Interviewer: The target is the ribosomal processing cysteine protease Prp: MINVVITTIDEEILKIRIKGHAYSGEPGHDLVCAGVSAVSIGALNSLHEVDTAFKVTVEDGLVEIVPLYRPSYENKIVLQVLITSLKTIAESYGKYVQIREERRAQA

The starting minibinder is: MNENLTEEERDEKLDEYFAEYSPAIRALIKTLLKLTGGVMAYGAGFEIADEIEENIDITDEEAVFNAVKSLYPPISREIFDEAYKKGMEALAAQ

In silico complex, binder last:
Amino acid sequence: MINVVITTIDEEILKIRIKGHAYSGEPGHDLVCAGVSAVSIGALNSLHEVDTAFKVTVEDGLVEIVPLYRPSYENKIVLQVLITSLKTIAESYGKYVQIREERRAQA
Amino acid sequence: MNENLTEEERDEKLDEYFAEYSPAIRALIKTLLKLTGGVMAYGAGFEIADEIEENIDITDEEAVFNAVKSLYPPISREIFDEAYKKGMEALAAQ
């Protein structure tokens, strides 16, 4: 299973964490894993100034994106498209992808 | 930082955002966020706060600076020194 955790405070994204494997098919034929990888890597390649403006971790079974600088308008759109794409996949493949949104509580 | 808030409103919001941390960590991170003029993301603030709380003795000034520099490379020593001062003042007041 792939677990997606989106952490926010108010409307600001603090972290996006995509962890696990879908196991929706044989190795090399896992369409759910391929879909999640495509939208995740596509977002990373679309972010402006990604090497400086974000802390990015990419490992086997893990993508983690942390804004270090307040995101530009363009980068906010890229992150929102990523989030919407992951939610879209989870709507159809909820056995393999789950989304959790964590709002850091205000007092 | 939030463009539409007064200084007092912004300070209150930052206290709320970082309420789970010690007064020293909270004062340090709040000051970093204020003095970087809204360029430093809240996410970097939380990552720095977590690193300090979990892995660093806050009284080890250079360890704290290195953590801040790692997660916000543009940090100047001058801005860090003021933020660290505020953290140490809050620590002493406990």
């Amino acid at each position: 299973m792939i677990n997606v955790v989106i952490t926010t405070i108010d409307e600001e994204i603090l972290k996006i964490r995509i962890k696990g494997h879908a196991y929706s098919g044989e190795p090399g034929h896992d369409l759910v894993c391929a879909g999640v990888s495509a939208v995740s890597i596509g977002a990373l390649n679309s972010l402006h100034e990604v090497d400086t403006a974000f802390k990015v971790t990419v490992e086997d079974g893990l993508v983690e994106i942390v804004p270090l600088y307040r995101p530009s308008y363009e980068n906010k759109i890229v992150l929102q498209v990523l989030i919407t794409s992951l939610k879209t996949i989870a709507e159809s493949y909820g056995k393999y992808v789950q989304i959790r949104e964590e709002r850091r509580a205000q007092a | 930082m939030n463009e539409n808030l007064t200084e007092e409103e912004r300070d209150e919001k930052l206290d709320e955002y970082f309420a789970e941390y010690s007064p020293a960590i909270r004062a340090l991170i709040k000051t970093l966020l204020k003095l970087t003029g809204g360029v430093m993301a809240y996410g970097a603030g939380f990552e720095i706060a977590d690193e300090i709380e979990e892995n660093i003795d806050i009284t080890d000034e250079e360890a704290v600076f290195n953590a801040v520099k790692s997660l916000y490379p543009p940090i100047s020593r001058e801005i860090f020194d003021e933020a660290y001062k505020k953290g140490m003042e809050a620590l002493a007041a406990q």

Designer: All structures here are predicted, and every binding outcome is computed from them rather than measured.

Interviewer: The first candidate changes binder glycine 43 to alanine. In helix 3, the glycine only grazes target Glu12, Leu14, Val66 and Pro67. Does binding go down?

Designer: No, predicted binding goes up, and this becomes the reference, the design that replacements are made on and compared with. Ala43 rests against target Leu14 and Pro67. Its methyl probably fills a small hydrophobic gap and may steady the helix.

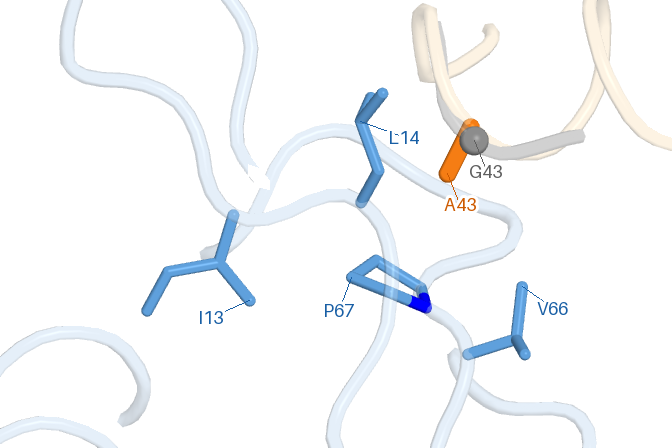
Glycine 43 to alanine, with the old residue gray, the new orange, and target Ile13, Leu14, Val66 and Pro67 blue. Dashes in these pictures mark polar contacts in a single prediction; the discussion ignores those that don't recur across predictions.

Interviewer: Binder loop residue Ala41 lies against target Pro67, Leu68 and Tyr69, with a backbone hydrogen bond to Leu68. In helix 3, binder Glu47 forms a salt bridge with target Lys55 and touches Val66. What is expected from alanine 41 to phenylalanine plus glutamate 47 to aspartate?

Designer: Diminished binding is expected. Phe41 merely brushes target Leu68, Asp47 pairs with target Lys15 instead, and hydrogen bonds to target Leu68, Arg70 and Glu12 disappear. The ring may pry the loop away, though either replacement could be responsible.

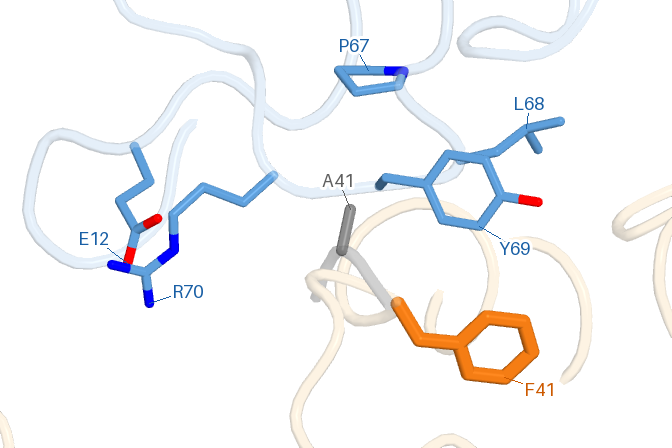
Alanine 41 to phenylalanine, with target Glu12, Pro67, Leu68, Tyr69 and Arg70.

Interviewer: Binder Val39, in that loop, hydrogen-bonds backbone to backbone with target Arg70. Would valine 39 to aspartate strengthen the grip?

Designer: No, predicted binding stays roughly level, so valine remains. Aspartate keeps the bond, presumably because it involves no side chain.

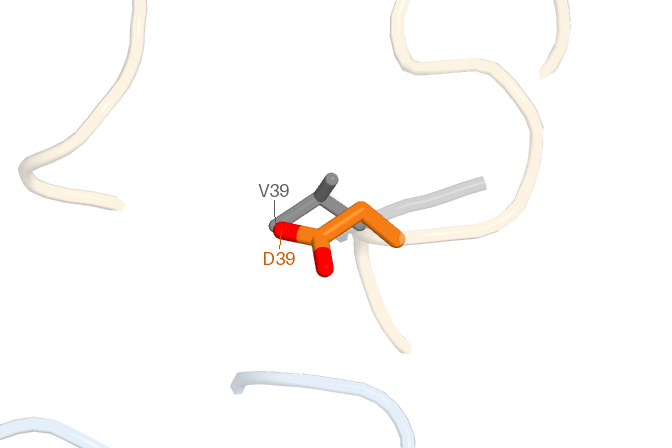
Valine 39 to aspartate, with no target residue near enough to draw.

Interviewer: Binder loop residue Pro73 has no lasting target contact. After proline 73 to alanine, does binding fall?

Designer: No, it is predicted to rise, and Ala73 joins Ala43 in the reference. Alanine makes no lasting contact either, so contacts don't explain the gain. Perhaps the loop settles more easily.

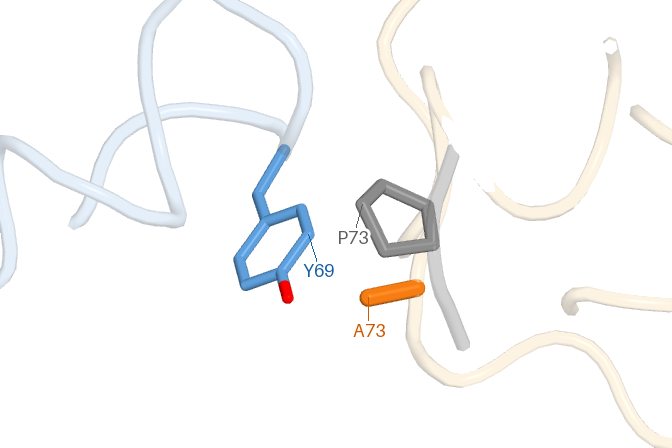
Proline 73 to alanine, with target Tyr69.

Interviewer: What should glutamate 47 to tryptophan with leucine 71 to methionine do? The glutamate contacts target Lys55 and Val66, while the leucine, in binder helix 4, skims target Lys55 and Leu68.

Designer: They are expected to diminish binding greatly. Met71 sits against target Lys55 and Leu68, but Trp47 hardly reaches that lysine. Losing the salt bridge is a plausible cause, though it isn't isolated.

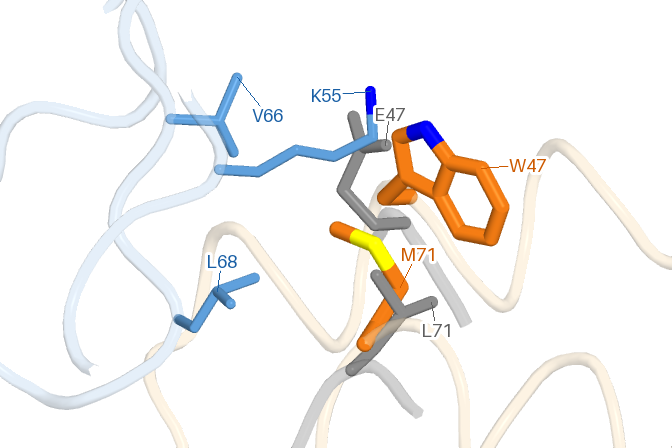
Glutamate 47 to tryptophan and leucine 71 to methionine, with target Lys55, Val66 and Leu68.

Interviewer: Binder loop residue Pro74 leans on target Tyr69. Would proline 74 to isoleucine tighten the hold?

Designer: No, the modelled hold is far weaker, with no reliable bound arrangement. Proline probably both shapes the loop and fits against the aromatic ring.

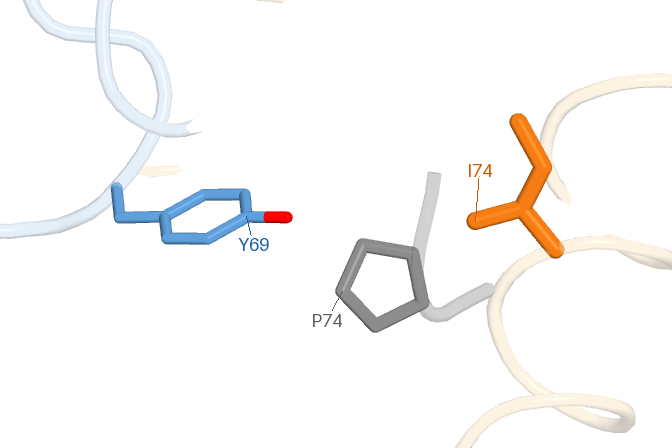
Proline 74 to isoleucine, overlaid on the reference pose beside target Tyr69.

Interviewer: Binder loop residue Met40 grazes target Leu68 and Arg70, and binder Phe46, in helix 3, nestles against target Ile9, Leu14 and Arg104. After methionine 40 to tyrosine and phenylalanine 46 to tryptophan, does binding drop?

Designer: Yes, predicted binding drops sharply, and the binder's placement becomes uncertain. Either larger side chain might crowd the interface.

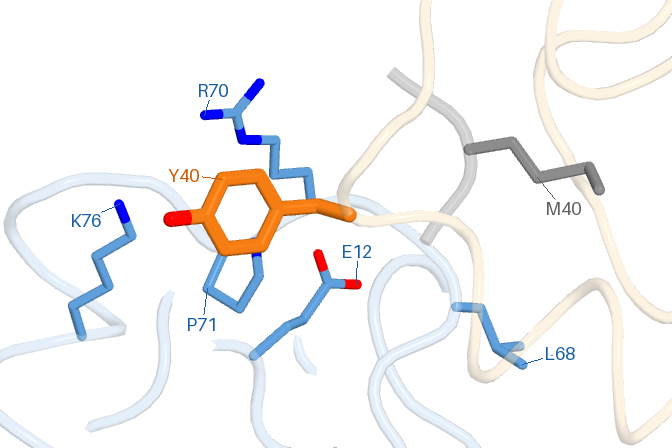
Methionine 40 to tyrosine, overlaid on the reference pose near target Glu12, Leu68 and Arg70.

Interviewer: What is expected when phenylalanine 46 to tryptophan comes instead with glutamate 16 to tyrosine? That glutamate, in binder helix 1, has no stable target contact.

Designer: Much weaker binding is expected. Trp46 keeps phenylalanine's partners, and Tyr16 touches target Ala105 and hydrogen-bonds to its backbone, but binder Tyr42 loses target Ile9. Both candidates containing Trp46 fare badly, suggesting it is too bulky, although neither tests it alone.

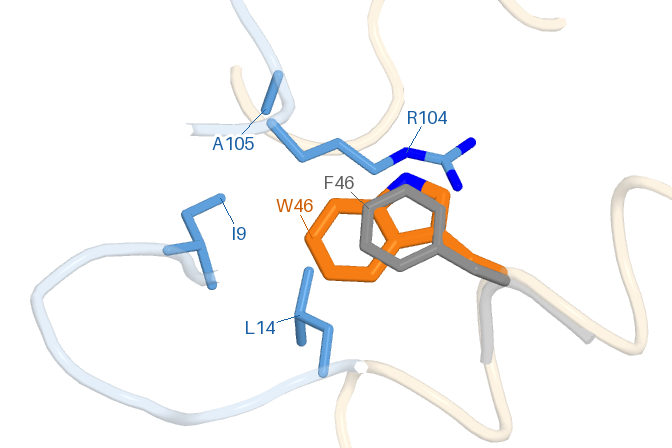
Phenylalanine 46 to tryptophan, with target Ile9, Leu14, Arg104 and Ala105.

Interviewer: Would methionine 40 to valine strengthen the grip, given methionine's light contact with target Leu68 and Arg70?

Designer: No, the predicted grip weakens greatly. Valine brushes the same residues, and binder Leu71 even gains packing against target Leu68, so contacts don't explain it. Methionine may support the loop's shape.

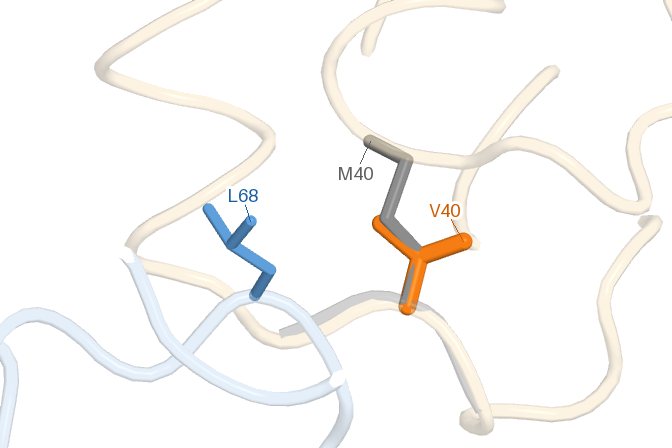
Methionine 40 to valine, with target Leu68.

Interviewer: Binder Ala41 lies along target Pro67 to Tyr69, and binder Ala44, in helix 3, meets target Leu68. After alanine 41 to methionine and alanine 44 to tyrosine, does binding decline?

Designer: Yes, steeply in the prediction, and no dependable complex emerges. This close approach probably leaves little room, though the two effects can't be separated.

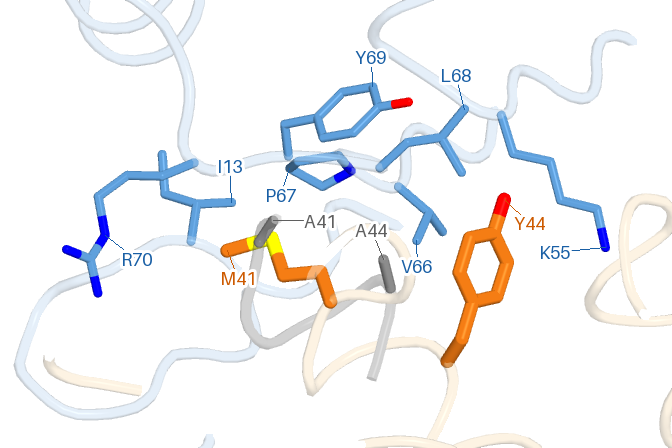
Alanine 41 to methionine and alanine 44 to tyrosine, with target Lys55 and Val66 through Arg70.

Interviewer: Binder loop residue Tyr72 rests on target Tyr69. What is the expected effect of tyrosine 72 to methionine?

Designer: Binding is expected to diminish greatly, with no trustworthy placement. A flexible chain probably can't replace the broad contact between two aromatic rings.

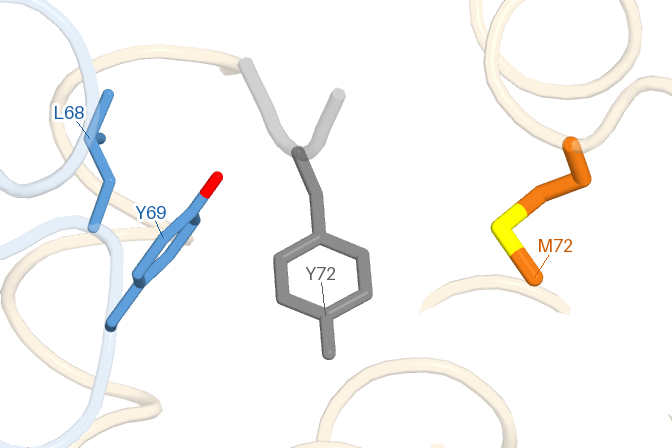
Tyrosine 72 to methionine, overlaid on the reference pose beside target Leu68 and Tyr69.

Interviewer: Would proline 74 to tyrosine improve the grip where proline meets target Tyr69?

Designer: No, the computed grip is far weaker and the arrangement uncertain. With both aliphatic and aromatic substitutes losing, proline's compact, rigid ring seems to be what matters.

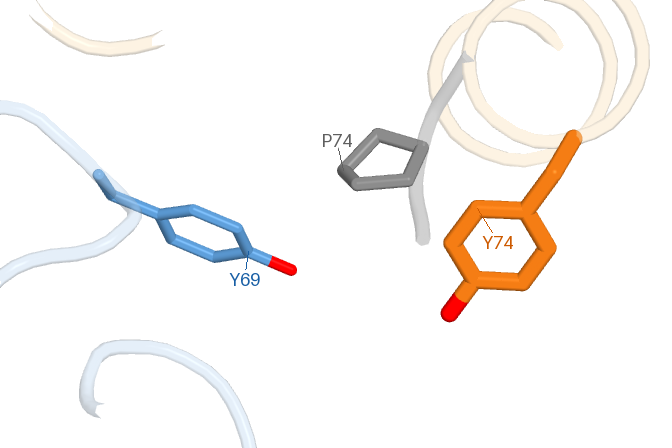
Proline 74 to tyrosine, overlaid on the reference pose beside target Tyr69.

Interviewer: Binder Glu16 lacks a steady partner, while binder Ala43 touches target Leu14 and Pro67. After glutamate 16 to methionine and alanine 43 to isoleucine, does binding go down?

Designer: Yes, predicted binding falls a long way, leaving no convincing pose. Isoleucine may overfill a space that suits a methyl, though Met16 could contribute.

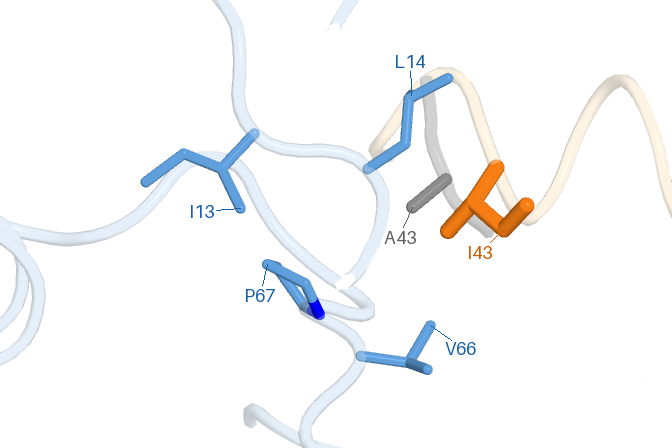
Alanine 43 to isoleucine, with target Ile13, Leu14, Val66 and Pro67.

Interviewer: And what is expected from alanine 43 to glutamate alone, at that same contact?

Designer: A large loss of binding is expected, again without a reliable complex. A longer, charged side chain probably suits neither the size nor the hydrophobic lining of that gap.

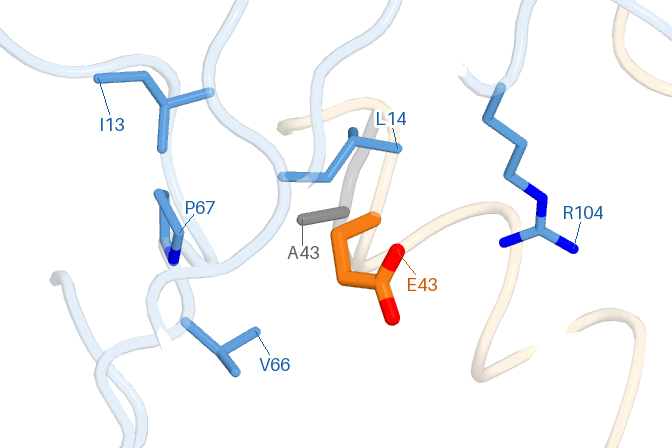
Alanine 43 to glutamate, with target Ile13, Leu14, Val66, Pro67 and Arg104.

Interviewer: Would methionine 40 to glutamine strengthen the hold where methionine skims target Leu68 and Arg70?

Designer: No, the predicted hold is much weaker, and the binder has no clear placement. Glutamine is similar in length but polar, whereas valine is hydrophobic but short and branched, so the loop may need both reach and hydrophobicity.

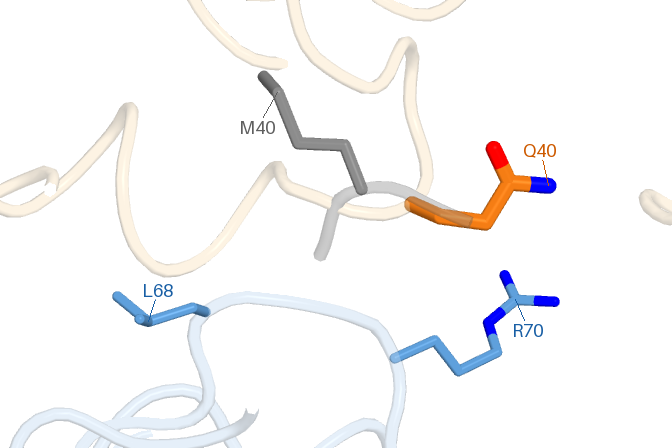
Methionine 40 to glutamine, with target Leu68 and Arg70.

Interviewer: In the same binder loop, Gly38 just reaches target Arg70. After glycine 38 to aspartate with methionine 40 to leucine, does binding fall?

Designer: Yes, predicted binding falls, though both positions keep their faint contacts. Leucine may imitate methionine imperfectly, or the loop may need glycine's flexibility. The contacts don't settle it.

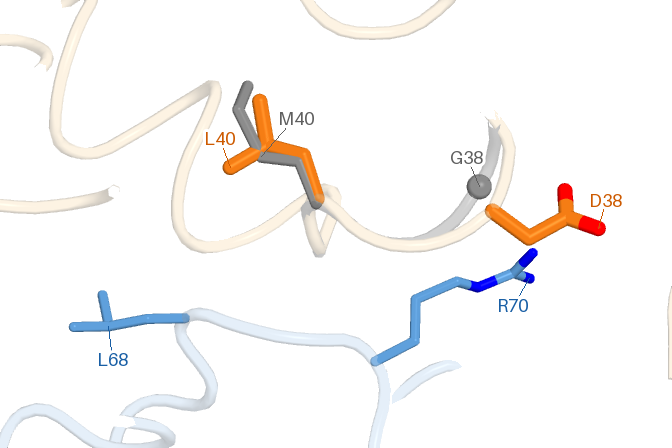
Glycine 38 to aspartate and methionine 40 to leucine, with target Leu68 and Arg70.

Interviewer: Binder loop residue Glu20 forms a salt bridge with target Arg104. What should glutamate 20 to aspartate do?

Designer: It is expected to have essentially no effect, so the reference keeps glutamate. The shorter aspartate loses the bridge, which suggests that this pairing contributes little.

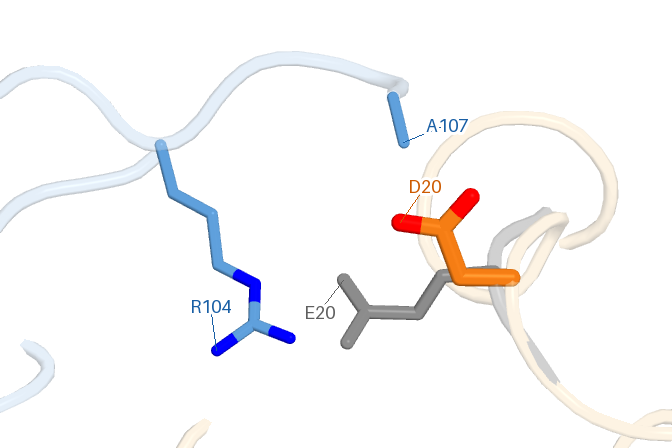
Glutamate 20 to aspartate, with target Arg104 and Ala107.

Interviewer: Binder Tyr17, in helix 1, touches target Ile9 and hydrogen-bonds to Asp10, while binder Val39 bonds to target Arg70's backbone. Would tyrosine 17 to phenylalanine with valine 39 to asparagine strengthen the grip?

Designer: Yes, the predicted grip strengthens, and both enter the reference. Phe17 gives up the hydrogen bond but lies against target Ile9, Asp10 and Gln106, and Asn39 keeps the backbone bond. Broader packing may help, or asparagine may suit the loop, but neither can be credited alone.

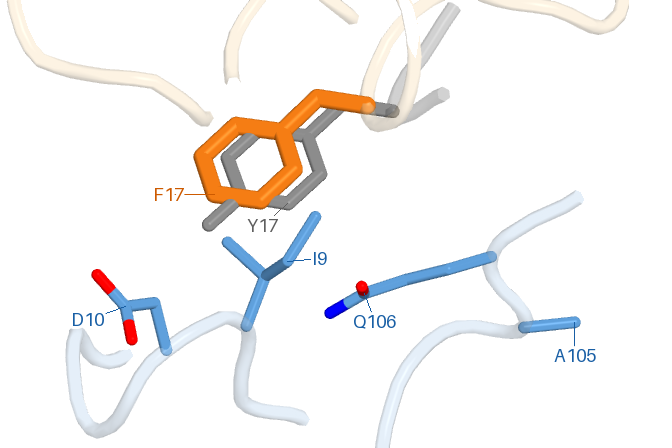
Tyrosine 17 to phenylalanine, with target Ile9, Asp10, Ala105 and Gln106.

Interviewer: Which design is best overall?

Designer: The one carrying Phe17, Asn39, Ala43 and Ala73. It has a confidently modelled interface and is predicted to bind far better than the start: MNENLTEEERDEKLDEFFAEYSPAIRALIKTLLKLTGGNMAYAAGFEIADEIEENIDITDEEAVFNAVKSLYAPISREIFDEAYKKGMEALAAQ

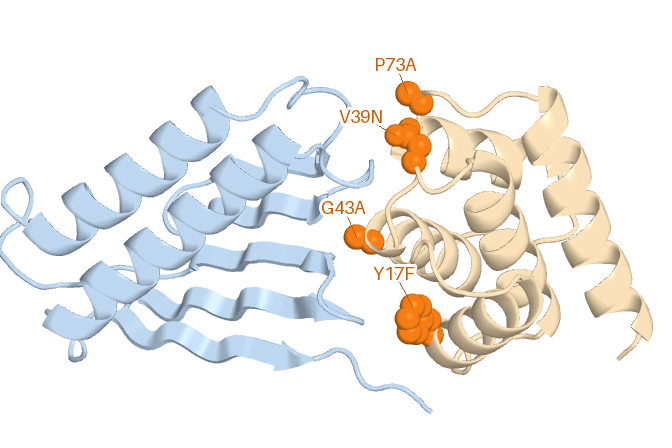
The final complex, with the target pale blue, the binder pale orange and the changed side chains as orange spheres.

Interviewer: What does this target want from a binder?

Designer: The predictions favor a close fit, with the backbone of binder residues 39 and 41 hydrogen-bonded to target Arg70 and Leu68. Position 39 tolerates polar side chains. Alanine is favored at 43, against target Leu14 and Pro67, and apparently at 41 and 44. Methionine is preferred at 40 despite its faint contacts.

Around that core, they favor rings: binder Phe46 and Phe17 by target Ile9, and binder Tyr72 and Pro74 against target Tyr69, with alanine between them. Binder Glu47's bridge to target Lys55 looks worth keeping, while Glu20's seems dispensable. Binder Lys13 pairs with target Asp10, and binder Tyr42 meets target Ile9 and Glu12, but neither is tested by replacement.

The predictions argue against charge at binder position 43, against replacing Met40, Tyr72 or Pro74, and, less certainly, against extra bulk at 41, 43, 44 and 46.